A minibinder for a ribosomal protein acetyltransferase

Our starting design is an 89-residue minibinder that lays its third helix across strands of the target, the [ribosomal protein bS18]-alanine N-acetyltransferase from Corallincola. Every structure and binding outcome here is computed, and none is measured.

Target: MSQIAIELRELVAADIAAVMHIEQRSHSHPAAESNILPSLTGADISIAAVNDGQVIGFYIASQVLDEVTLTDIAVLPEFQGQGIGRRLLVDMLTRAEAAGGKHLFLEVRASNMAAQALYRSEGFNELGVRHGYYPGADGREDAVIMGTSLAL

Starting design: MRVIEEIEKNVLEALRIFKEKYPEEYEEFKKAEKEGRLDRLALRVRAIFYTLVNNLNKKLAKRLGVRYGDLVDLQMEVQEKVKREVLKR

Predicted starting complex, target first:
Amino acid sequence: MSQIAIELRELVAADIAAVMHIEQRSHSHPAAESNILPSLTGADISIAAVNDGQVIGFYIASQVLDEVTLTDIAVLPEFQGQGIGRRLLVDMLTRAEAAGGKHLFLEVRASNMAAQALYRSEGFNELGVRHGYYPGADGREDAVIMGTSLAL
Amino acid sequence: MRVIEEIEKNVLEALRIFKEKYPEEYEEFKKAEKEGRLDRLALRVRAIFYTLVNNLNKKLAKRLGVRYGDLVDLQMEVQEKVKREVLKR
Repeated sequence: MSQIAIELRELVAADIAAVMHIEQRSHSHPAAESNILPSLTGADISIAAVNDGQVIGFYIASQVLDEVTLTDIAVLPEFQGQGIGRRLLVDMLTRAEAAGGKHLFLEVRASNMAAQALYRSEGFNELGVRHGYYPGADGREDAVIMGTSLAL
Repeated sequence: MRVIEEIEKNVLEALRIFKEKYPEEYEEFKKAEKEGRLDRLALRVRAIFYTLVNNLNKKLAKRLGVRYGDLVDLQMEVQEKVKREVLKR
């Protein structure tokens, strides 16, 4: 597979416009800026994927004690399918472990088979389902809860 | 040994490790499985078994010279079967 040059760095508040652009183009029900901005200025783990000076992807994870939750991950549509999502996920696992994280969790739309396959390949397992958790085009959509532990 | 048999062995070993190293969590997990209420357990407790299986099969993937992702579908099928057989006794 072809690979483009990607640098990972911490997000800062000045990145909010780029982050919101990606969020709005990558998710059918994007989070509001007021919900994302605190993660860029607070204690959350927030990382940009940068190509040629442009933020093209990001993730946000929160950590409470030894539990880490991947709360958002997105890549600009024109940059998808190039392994950037996997690189962001691996970076999150690495940083979480370094920061004392022992248990990692995420929620993903049941229809998002590509993301679920990515997560399984990195050691996440389906732990449960939240029925009707996400809004969808034809009503509500289930969330699959996935997780893994690093303490082993 | 065939790959499916190695995965079965690893799932059994994961259950042994779970019971030995996390005995309180193991008994809660076992009881919940028998009673059909795994969805009521804390996510951390639910994840222990699966993570232990993953760790053993990542080592298996290395020994076989394949990616762990190549084993995941078979692992998912086998782990659920072995889990049910062992924990519902």

The third helix reaches the target's His103, Phe105, Asn125, Leu127, Ser149 and Leu152, while the fourth rests against the target's helical Arg120. Each step makes substitutions in the binder and is compared with the template, the best design so far.

We begin with R46W. The binder's Arg46, in the third helix, hydrogen-bonds to the backbone of the target's Leu127. What is your verdict: a help, a hindrance or neither? A large help, the prediction says, and R46W enters the template. Trp46 packs on Leu127, and its broad ring probably covers that greasy side chain better. The binder's Arg44 also gains salt bridges to the target's Asp66 and Glu67, and its Ala47 shifts from Leu127 to the target's Thr148.

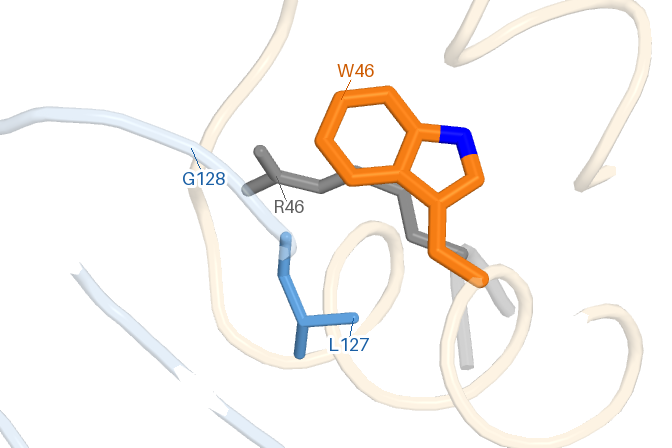
R46W beside the target's Leu127 and Gly128, with the old side chain gray, the new one orange and target residues blue. In every panel, a dashed line is a polar contact in that particular model; the text counts only contacts that most of the models share.

K59E reverses a charge farther along that helix, where Lys59 has no lasting contact with the target. Gain, loss or wash? A predicted wash, so Lys59 stays. Glu59 finds no partner either, which presumably explains the indifference.

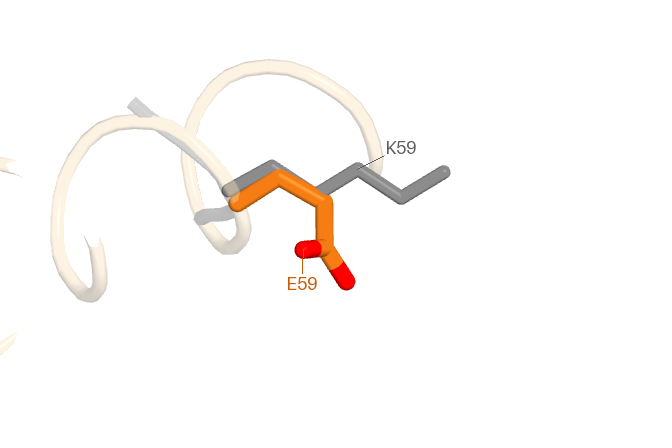
K59E, with no target residue near enough to draw.

Now take I48T. The binder's Ile48 lies against the target's His103 and Leu152, and its backbone hydrogen-bonds to Ser149. Does this variant bind less well than the template? No, it is predicted to bind better, and we keep it. Thr48 retains the backbone bond and gives up the packing on His103. Elsewhere, the binder's Arg44 settles against the target's Glu67, and its Asp73 pairs with the target's Arg120. A smaller, more polar side chain may let the helix seat more comfortably.

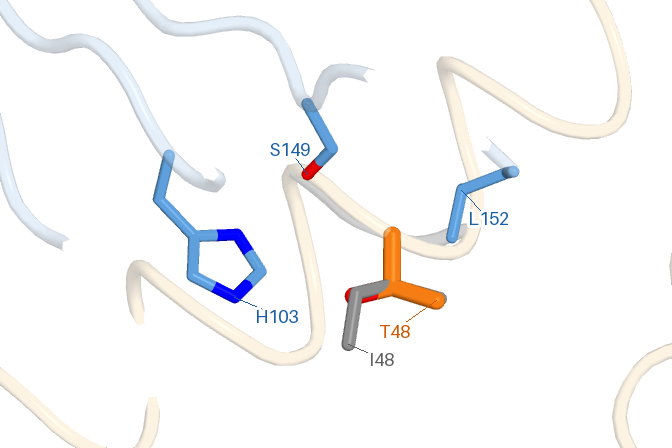
I48T with the target's His103, Ser149 and Leu152.

Y50K/N54Y changes neighboring turns of the third helix. Tyr50 rests on the target's Asn125 and Leu127, while Asn54 hydrogen-bonds to Asn125 and the backbone of Gly123. Does the pair make the association less stable? Yes, in the model, and the template stands. Lys50 keeps Asn125 and bonds to the target's Glu126 backbone, but leaves Leu127. Tyr54 merely leans on Gly123. The binder's Asp73 and Met76 lose Arg120, and its Gln79 loses a hydrogen bond to Asn125. Either substitution could be responsible.

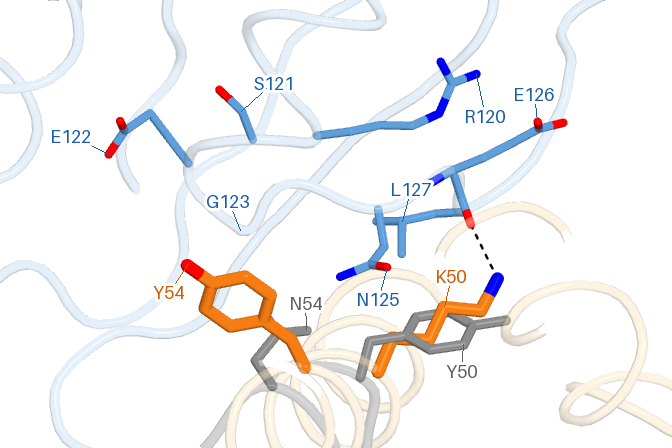
Y50K/N54Y with target residues including Gly123, Asn125, Glu126 and Leu127.

In the fourth helix, Tyr68 only grazes the target's Arg120, Ser121 and Gly123. Would Y68L tighten or loosen the grip? Loosen it, by prediction, so Tyr68 stays. Leu68 makes no lasting contact, the binder's Asp73 and Met76 let go of Arg120, and its Trp46 comes off the target's Leu127. The tyrosine may help position its neighbors.

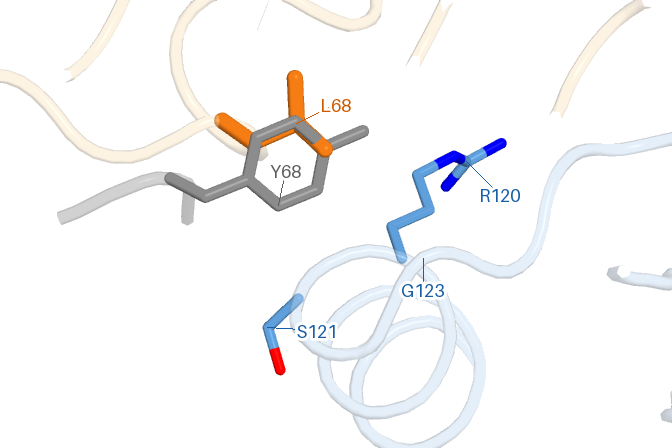
Y68L with the target's Arg120, Ser121 and Gly123.

Y50H/Y68L repeats that substitution and also replaces the ring lying on the target's Asn125 and Leu127. Is this bad news for binding? Yes, predicted binding suffers, and we keep neither. His50 preserves the tyrosine's contacts, but Leu68 again sits idle, the binder's Asp73 and Met76 leave Arg120, and its Gln79 leaves Asn125. Since Y68L is unfavorable alone, we cannot blame the histidine.

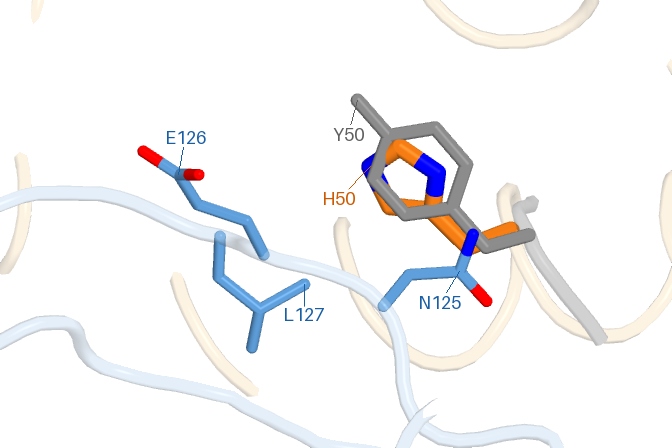
Y50H with the target's Asn125, Glu126 and Leu127.

Consider R44S/T51L. The binder's Arg44 forms salt bridges with the target's Asp66 and Glu67 and lies on His103 and Phe105. Its Thr51 hydrogen-bonds to the target's Thr148 and Ser149 backbone and touches Leu152. Help, hindrance or neither? A severe predicted hindrance, so the template holds. The variant cannot be placed reliably, leaving no new contacts to read. Serine lacks arginine's reach and charge, and leucine lacks threonine's hydroxyl, so either loss could matter.

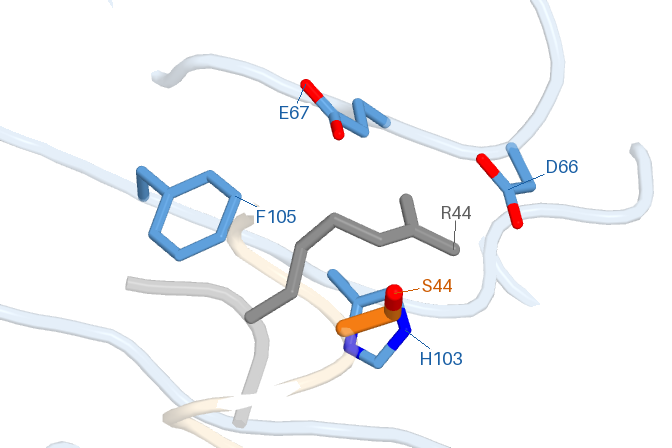
R44S, overlaid on the template's pose, with the target's Asp66, Glu67, His103 and Phe105.

L43Q/V72A touches both helices. Leu43 sits on the target's Phe105, Leu127 and Ile145, and Val72 on its Arg120. Gain, loss or wash? A computed gain, and both join the template. Gln43 keeps Phe105 and Leu127 but leaves Ile145, while Ala72 still meets Arg120. The contacts do not explain the improvement, and neither substitution can claim it alone.

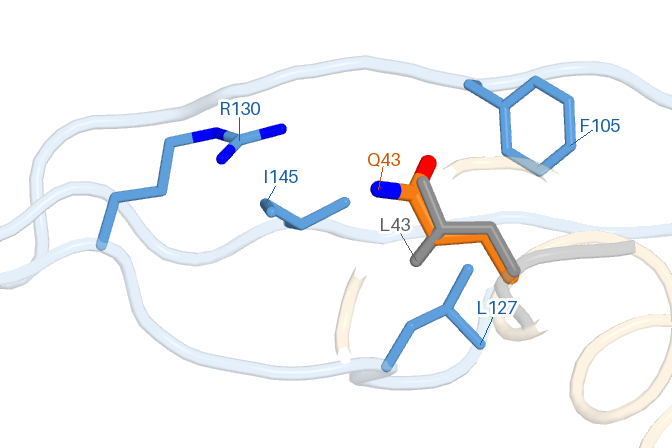
L43Q with the target's Phe105, Leu127, Arg130 and Ile145.

Y50D returns us to the binder's tyrosine over the target's Asn125 and Leu127. Does this variant bind less well? Yes, predicted binding is weaker, and Tyr50 remains. Asp50 reaches only Asn125, and the binder's Gln79 loses its bond to that residue. A short, charged side chain is probably a poor cover for Leu127.

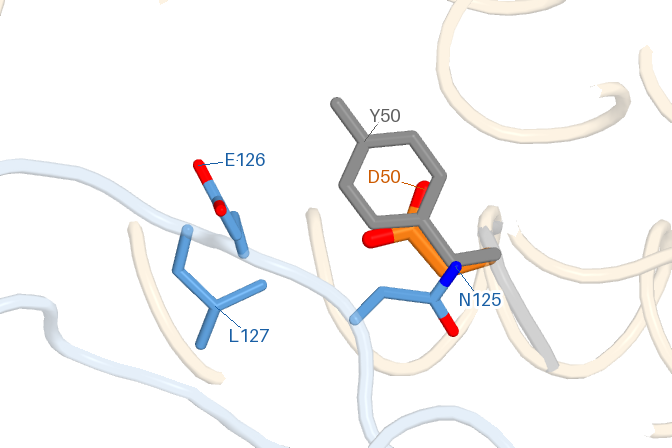
Y50D with the target's Asn125, Glu126 and Leu127.

In T51H/A72E, we replace the threonine bonded to the target's Thr148 and Ser149, and the alanine against its Arg120. Does the association become less stable? Yes, much less in the model, so both are dropped. His51 keeps Ser149 and Leu152 and adds the target's Leu150, but loses the bond to Thr148. Glu72 touches Arg120 without forming a salt bridge, and the binder's Asp73 loses its own. Added bulk at either site may be the cause.

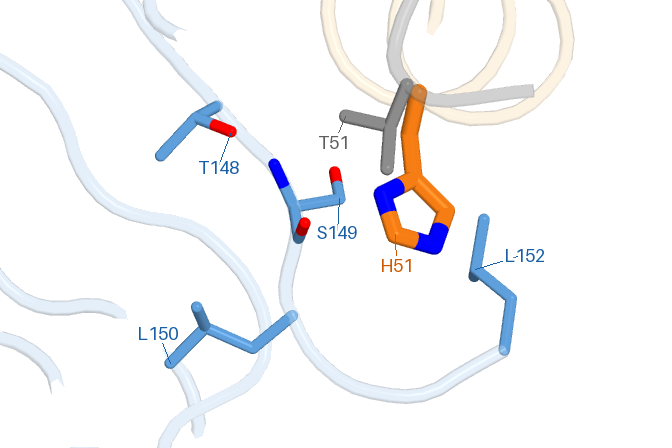
T51H with the target's Thr148, Ser149, Leu150 and Leu152.

R40V/A72E pairs the same substitution beside Arg120 with one in the third helix. There the binder's Arg40 lies on the target's Phe105 and forms a salt bridge with its Glu67. Tighter or looser? Far looser, the prediction says, and the template is unchanged. Val40 scarcely reaches Glu67, Glu72 again only packs on Arg120, and the binder's Asp73 and Gln79 lose their links to Arg120 and Asn125. The missing salt bridges plausibly matter, though we cannot divide the blame.

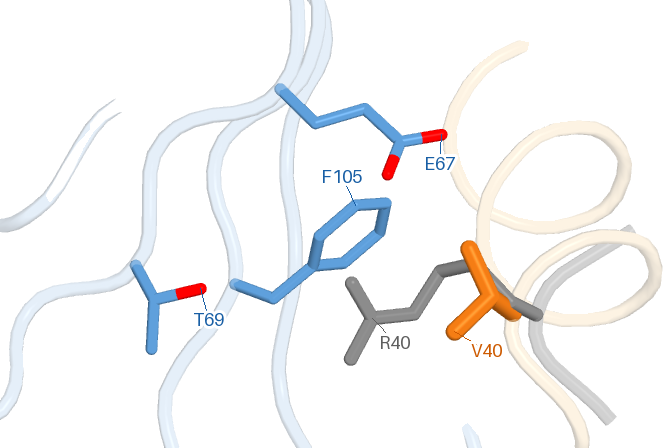
R40V with the target's Glu67, Thr69 and Phe105.

A72R puts a positive charge where the binder's alanine meets the target's Arg120. Is that bad news? Yes, modelled binding falls, and Ala72 stays. Arg72 hydrogen-bonds to the target's backbone at Arg120 and Phe124, yet the salt bridge from the binder's Asp73 disappears. That bridge exists with valine or alanine here and is lost with glutamate or arginine, suggesting that a long side chain of either charge gets in its way.

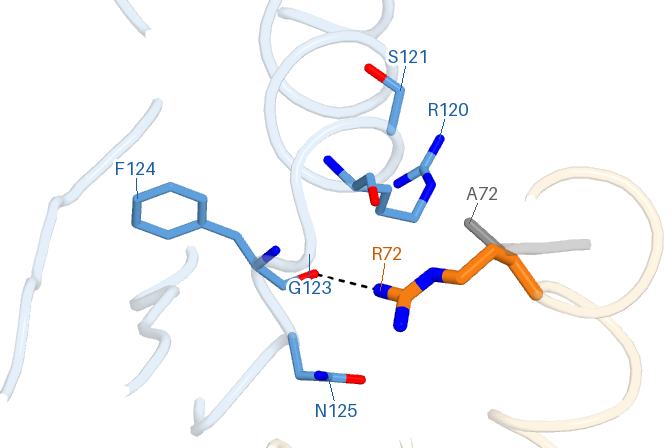
A72R with the target's Arg120, Ser121, Gly123, Phe124 and Asn125.

Now try A47L/L52N in the third helix, where Ala47 touches the target's Thr148 and Leu52 its Leu152. Help, hindrance or neither? A predicted hindrance, and we keep neither. Leu47 spreads onto the target's Phe105, Leu127 and Gly147, while Asn52 loses touch. The binder's Arg44 leaves Phe105 and bonds to His103, and its Thr48 and Thr51 lose their hydrogen bonds to Ser149. Leucine may prop the helix up, or the lost hydrophobic contact at position 52 may be the cost.

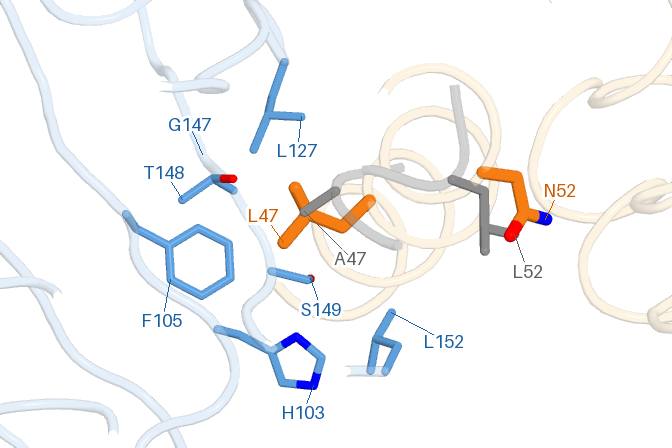
A47L/L52N with target residues including Phe105, Leu127, Thr148, Ser149 and Leu152.

Q43G/N55W shrinks one side chain in that helix and enlarges another. Gln43 rests on the target's Phe105 and Leu127, and Asn55 just brushes its Leu152. Gain, loss or wash? A heavy computed loss, so the template stands. Gly43 only skims the target's His103, and Trp55 finds no stable partner. The binder's Leu38 comes off the target's Ile145, and its Arg40 stops packing on Glu67 and Phe105. Glycine may both leave a gap and weaken the helix, though tryptophan could contribute.

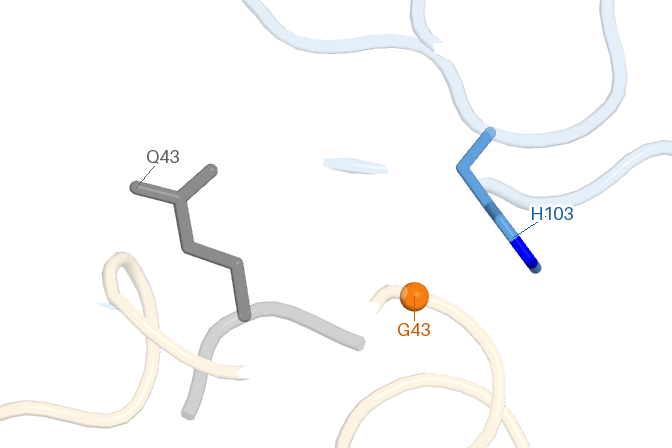
Q43G, with the template overlaid on the variant's pose, near the target's His103.

T48I restores the original residue where the binder's Thr48 touches the target's Leu152 and bonds through its backbone to Ser149. Does this variant bind less well? Yes, by prediction, and Thr48 stays. Ile48 regains the target's His103, and the binder's Arg44 bonds to that histidine, but the bond to Ser149 is gone. Isoleucine allowed that bond earlier, so the shared explanation for both comparisons is more likely a slightly awkward fit of its extra bulk.

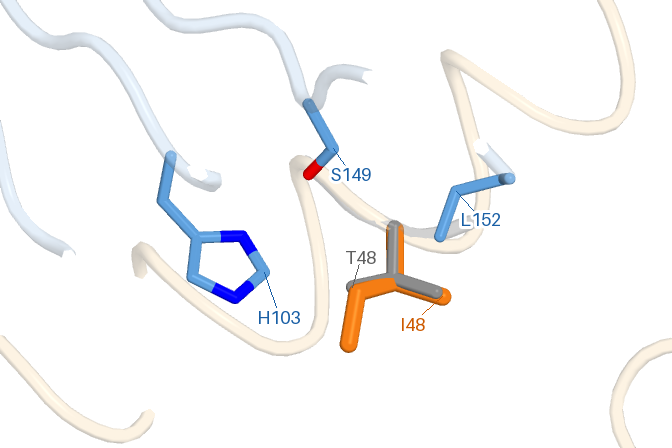
T48I with the target's His103, Ser149 and Leu152.

The best design overall is therefore L43Q/R46W/I48T/V72A. It is predicted to bind far better than the start, with a confidently modelled interface.

Final design: MRVIEEIEKNVLEALRIFKEKYPEEYEEFKKAEKEGRLDRLAQRVWATFYTLVNNLNKKLAKRLGVRYGDLADLQMEVQEKVKREVLKR

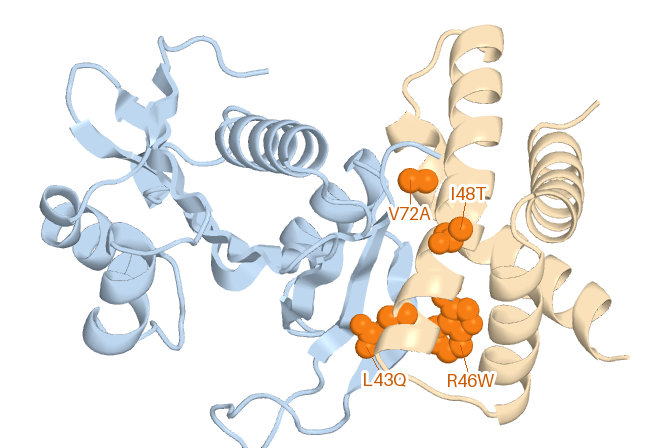
The final complex, with the target pale blue, the binder pale orange and the substituted side chains as orange spheres.

So what does this target want? The predictions favor aromatic cover for its Leu127, from the binder's Trp46 and Tyr50, and a compact threonine at binder position 48. They favor keeping the binder's Tyr68, with a small residue at 72 so that Asp73 can meet the target's Arg120.

On evidence from paired substitutions only, they also favor the binder's Arg40 and Arg44 facing the target's acidic Asp66 and Glu67 patch, and Gln43 on its Phe105. The same caution applies to a small Ala47, a hydrophobic Leu52, and Thr51 and Asn54 hydrogen-bonding to the target's backbone.

The predictions discourage aspartate at binder position 50, leucine at 68 and long charged side chains at 72. Be wary, too, of extra bulk at 47, 48 or 51, where added contacts accompany weaker predicted binding.